The target is the death domain of tumor necrosis factor receptor superfamily member 6, from Macaca mulatta.

Here is its sequence: SKYITTIAGAMTLSQVKDFVRKNGVSEAKIDEIKNDNVQDTAEQKVQLLRNWYQLHGKKDACDTLIKGLKTADLCTLAEKIHAVI

And here is our starting minibinder: MSEEEEEEEKEKKVKKILRKHSKRIEDALEKLAKGEEDPDEFYELVHELARELAKAMGKSKIDAAGFIVGMEFGAEDIIEEIRKKREEKKKKKQ

All the structures and binding effects that follow come from computation, not measurement.

## Mutant 1: E26L+A75S

After E26L+A75S, the predicted affinity for the target is far lower. Binder E26, in helix 1, lies against target T76 and L77 and forms a salt bridge with K80, which leucine cannot do. Binder A75, in helix 3, just grazes target L65. The mutant cannot be placed reliably on the target, and we can't separate the two substitutions. Our starting design remains the running best.

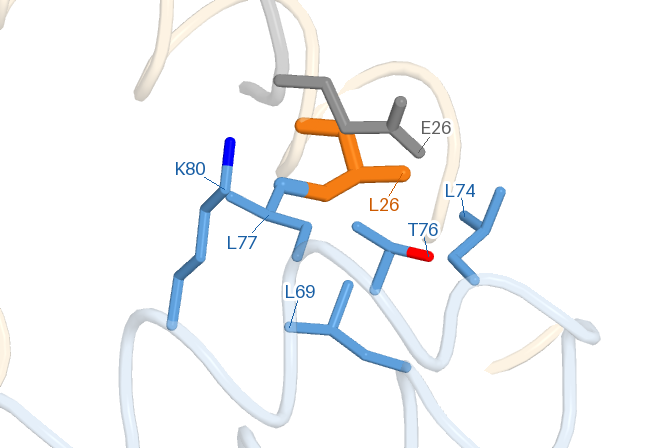
E26L, with the old side chain in gray, the new one in orange, and target residues including T76, L77 and K80 in blue. Here and below, any dashes link polar atoms that lie close in one sampled model; only those that persist from model to model count as bonds in the text.

## Mutant 2: F73W

The F73W mutant's engagement with the target likely fades sharply. Binder F73, in helix 3, nestles among target I4, I7, L49, W52 and Y53. With tryptophan, no dependable binding arrangement emerges. Perhaps its double ring is the wrong shape for this hydrophobic pocket.

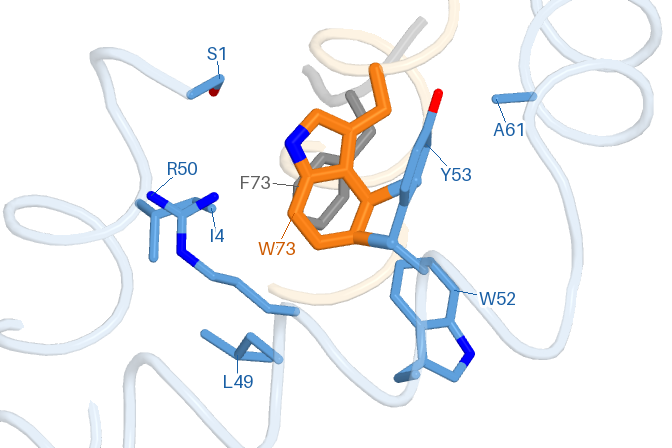
F73W among target I4, L49, W52 and Y53.

## Mutant 3: F73S

The predicted effect of F73S on binding is detrimental. Again the binder's placement is uncertain, but a small, polar serine presumably cannot replace the ring's packing in that pocket. We keep phenylalanine.

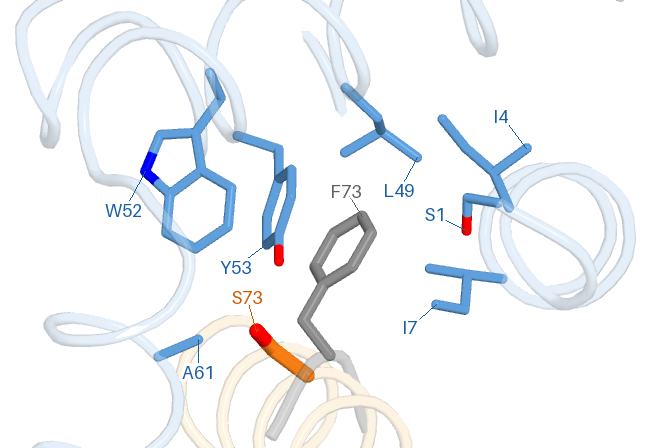
F73S laid onto the earlier design's pose, with target I4, I7, L49 and Y53.

## Mutant 4: K61F

Relative to the running best, K61F is likely very detrimental to binding. Binder K61, in helix 3, has no lasting contact with the target, and the mutant gives us no trustworthy complex to inspect. The contacts don't explain this loss, and lysine stays.

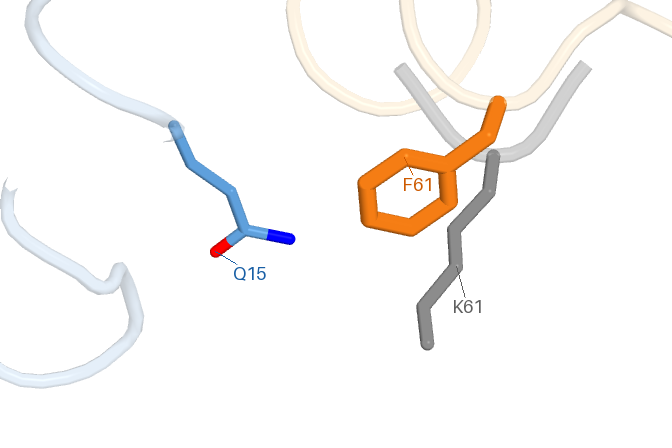
K61F laid onto the earlier design's pose, with target Q15.

## Mutant 5: E30D+D40E

In the E30D+D40E mutant, the modelled interaction with the target is strengthened. Both substitutions keep the charge and change the reach. In binder helix 1, E30 has no steady partner, whereas the shorter D30 forms a salt bridge with target K80. In helix 2, D40's salt bridge to target K2 and hydrogen bond to Y3 give way to E40 merely brushing K2.

The binder also shifts. Its K15 meets target T71 and A72, and its L18 meets G68, while its E26 leaves T76 and L77 and its F67 leaves G68. We can't credit either substitution alone, and both go forward.

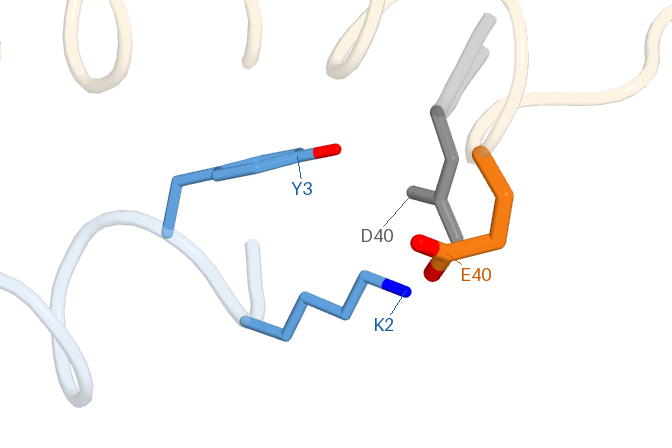
D40E beside target K2 and Y3.

## Mutant 6: E26Q+E81R

After E26Q+E81R, the computed affinity is much lower. Binder Q26 rests against target L77 and K80 but, being neutral, loses the salt bridge to K80. In helix 3, binder position 81 reverses its charge and trades target V84 for I85. Either change could be responsible, and we keep neither.

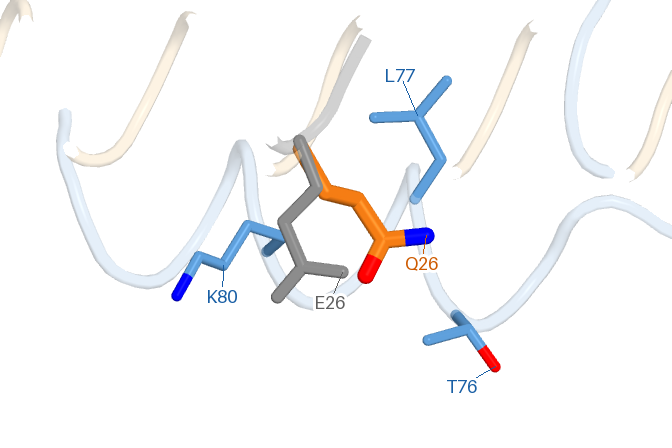
E26Q with target T76, L77 and K80.

## Mutant 7: H47F

With H47F, engagement with the target likely remains steady. Binder H47, in helix 2, leans on target Y3, and phenylalanine reaches I7 as well. That added hydrophobic contact brings no clear benefit, so histidine stays.

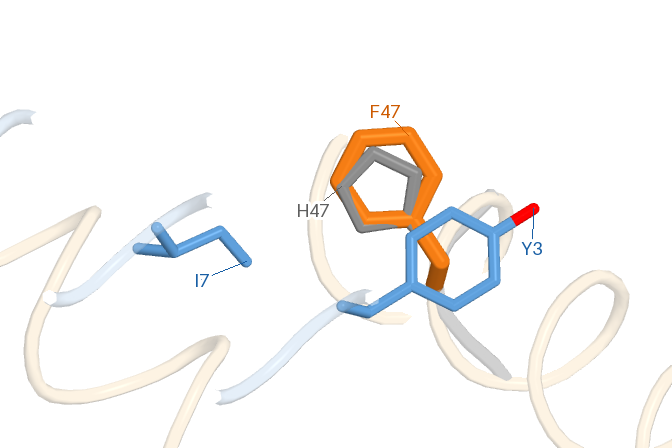
H47F with target Y3 and I7.

## Mutant 8: L29F

The effect of L29F on predicted binding is favorable. Binder L29, in helix 1, only skims target L77 and I81, while phenylalanine settles against I81 and V84. The larger side chain probably closes a gap over this hydrophobic patch, outweighing the packing lost between binder E26 and target K80, and binder E76 and target I4. This is our new running best.

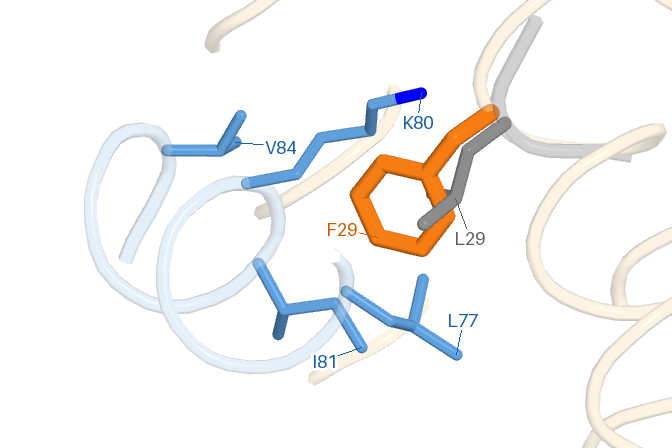
L29F with target L77, K80, I81 and V84.

## Mutant 9: V69Q+F73M

V69Q+F73M is likely to bind far more weakly than the running best. Both positions are in binder helix 3. Position 69 keeps target I7 and L49 but loses I4, and position 73 keeps target I4, L49 and Y53 but loses R50. Binder Y43, H47 and I68 lose packing too, although E40 gains a salt bridge to target K2. A polar amide on a greasy surface may be costly, as may swapping a rigid ring for a flexible chain. We drop the pair.

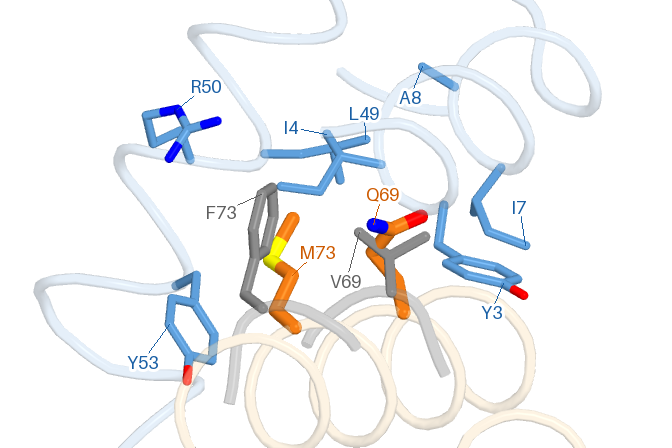
V69Q+F73M among target I4, I7, L49, R50 and Y53.

## Mutant 10: A33M

In the A33M mutant, the predicted interaction is greatly weakened. Binder A33, in helix 1, makes no consistent target contact, and with methionine the binding geometry is unresolved. Crowding is conceivable, but the contacts offer no explanation. Alanine stays.

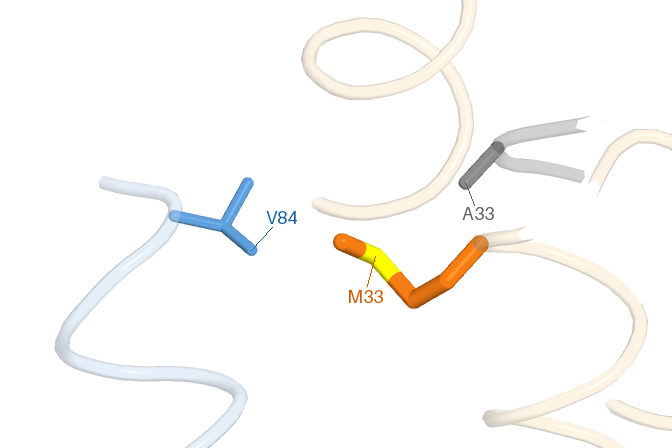
A33M with target V84.

## Mutant 11: F29A

After F29A, the expected affinity is lower. The binder's ring no longer covers target I81 and V84, and alanine scarcely reaches L77. The binder shifts, gaining contacts with target K2 and L65 while losing others with L69 and A72. Phenylalanine thus outdoes both leucine and alanine, suggesting that hydrophobic bulk matters here, and we retain it.

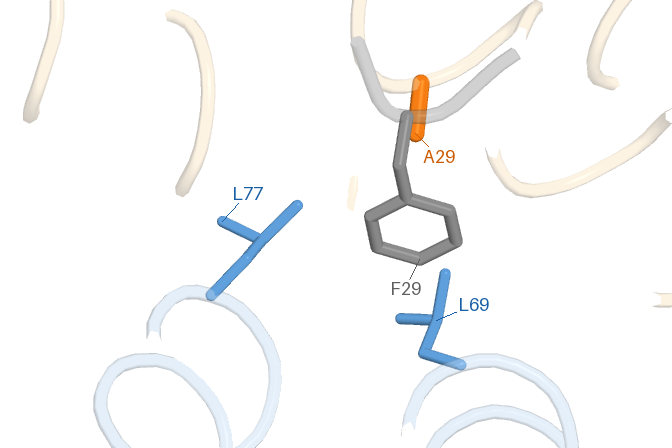
F29A, with the old binder laid onto the new pose, beside target L69 and L77.

## Mutant 12: L18F+I68M

The L18F+I68M mutant's engagement with the target likely intensifies. In binder helix 1, L18 touches target G68 and L69, and F18 extends that to L65. Glycine has no side chain, so it plausibly leaves room for a flat ring. In helix 3, M68 contacts target I7 just as isoleucine does.

Elsewhere, binder F67 and M71 pick up target T64 and A61, while some packing on target I4 and V84 is lost. The ring is a tempting explanation, but the gain belongs to the pair, and we carry both forward.

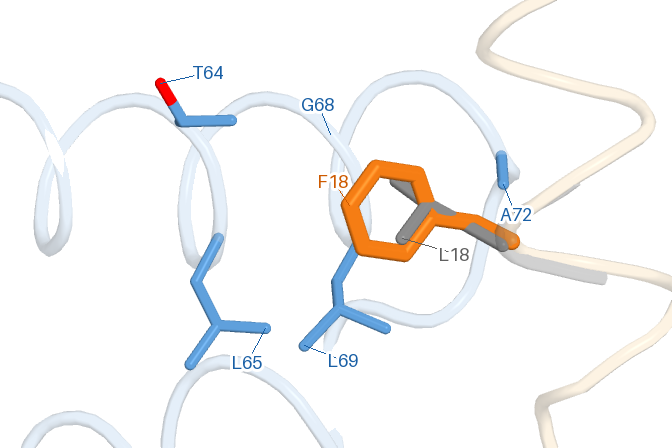
L18F with target L65, G68 and L69.

## Mutant 13: E81F

The computed effect of E81F on binding is strongly detrimental. Binder E81 makes only glancing contact with target V84. You might expect a ring to suit that valine, yet no convincing complex forms in the model. The contacts leave the cause open, and glutamate stays.

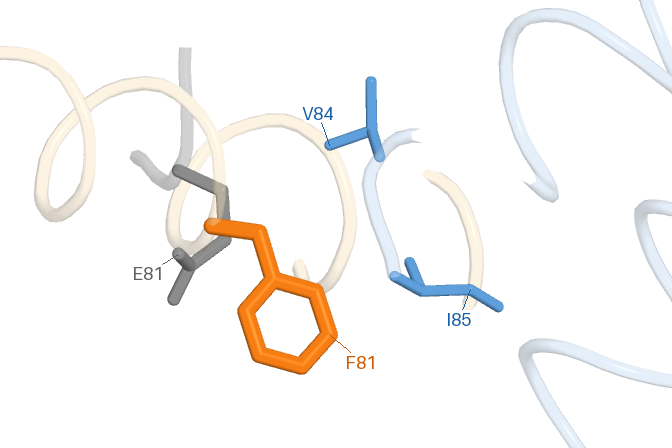
E81F with target V84 and I85.

## Mutant 14: E26A

Relative to the running best, E26A is likely neutral for binding. By now binder E26 shows no salt bridge to target K80. It simply rests on L77, and alanine does the same. The charge seems dispensable in this setting, but with nothing gained we keep E26.

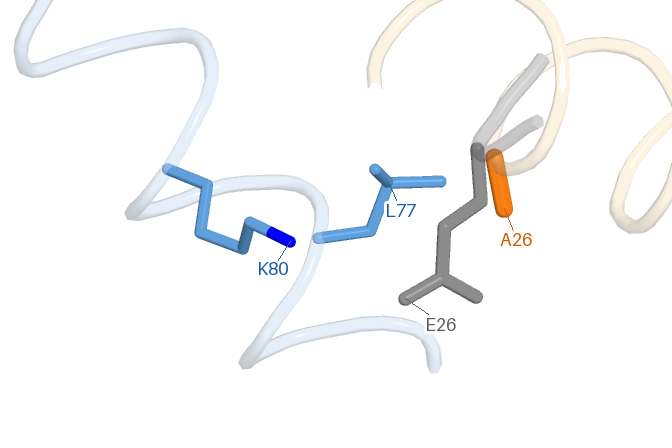
E26A with target L77 and K80.

## Mutant 15: M57H

In the M57H mutant, the modelled interaction is severely weakened. Binder M57, in helix 2, brushes target T64, whereas histidine brushes T71, and the whole binder moves. Its F18 leaves target L65 and G68 for A72, which its K15 loses. New packing by binder F29 and L53 apparently fails to compensate. Flexible, nonpolar methionine may help seat the helices, so it stays.

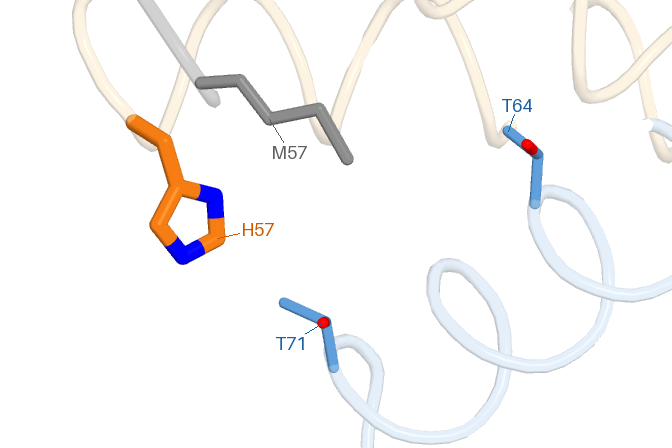
M57H with target T64 and T71.

## Mutant 16: G74L

After G74L, the predicted affinity for the target is higher. Binder G74, in helix 3, hardly meets target Y53. Leucine packs against target A61 and I85, and its backbone hydrogen-bonds to Y53. It probably fills an empty hydrophobic space, and it may also steady the helix, since leucine favors helices more than glycine does. We adopt it.

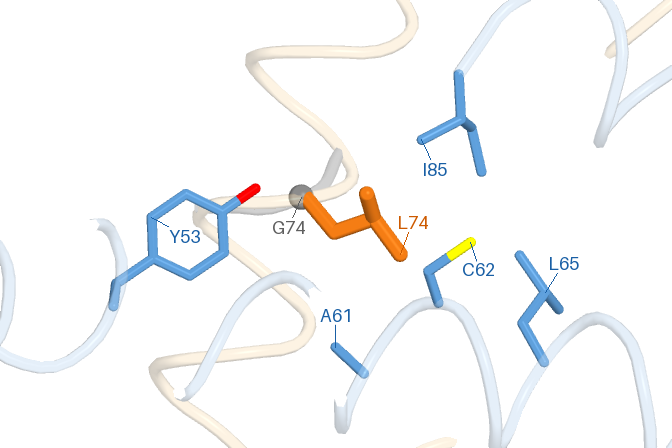
G74L among target Y53, A61 and I85.

## Mutant 17: H47F

With H47F on this newer background, engagement likely holds steady. Binder H47 already touches both target Y3 and I7, and phenylalanine does likewise, while binder E72 loses its packing on target S1. Either ring seems to serve, and the running best is unchanged.

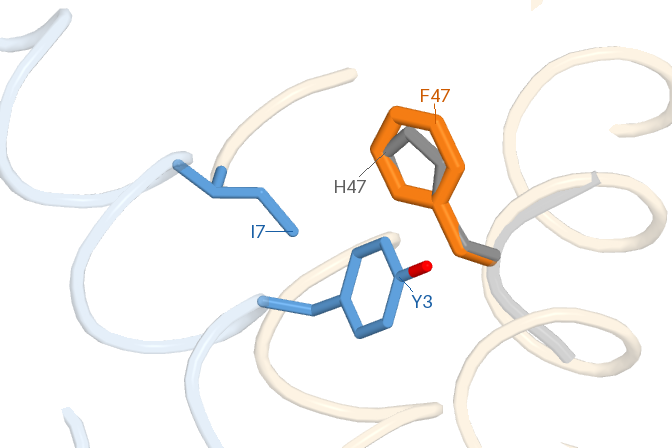
H47F beside target Y3 and I7.

## What this target wants

The best design overall carries L18F+L29F+E30D+D40E+I68M+G74L and is predicted to bind far better than our starting point.

Here is its sequence: MSEEEEEEEKEKKVKKIFRKHSKRIEDAFDKLAKGEEDPEEFYELVHELARELAKAMGKSKIDAAGFMVGMEFLAEDIIEEIRKKREEKKKKKQ

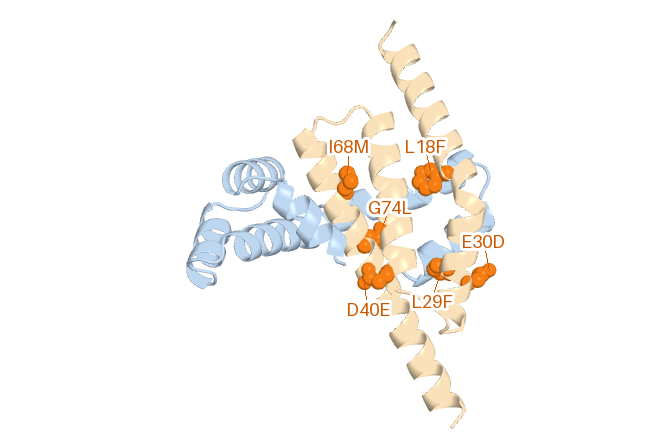
The whole final complex, with the target in pale blue, the binder in pale orange, and side chains that differ from the start as orange spheres.

So what do the predictions favor? Mostly, well-fitted hydrophobic side chains on binder helices 1 and 3. Helix 1 does best with phenylalanine at 29, over target I81 and V84. Phenylalanine at 18, over target L65, G68 and L69, is favored together with methionine at 68. In helix 3, the preference is for phenylalanine at 73, among target I4, L49 and Y53, with valine retained at 69 and leucine at 74 reaching target A61 and I85. In helix 2, position 47 accepts histidine or phenylalanine.

Around that core, the favored design pairs binder R19 with target D73, binder D63 with target K22, and binder D77 with target K58, though none of these salt bridges is tested by substitution. Binder D30 and E40 help as a pair, yet neither holds a steady contact in the final model.

The predictions argue against tryptophan or serine at binder position 73, alanine at 29 and histidine at 57. They also warn against adding hydrophobic bulk indiscriminately, as at 33, 61 and 81. They favor bulk where it appears to fill a gap against the target's nonpolar surface.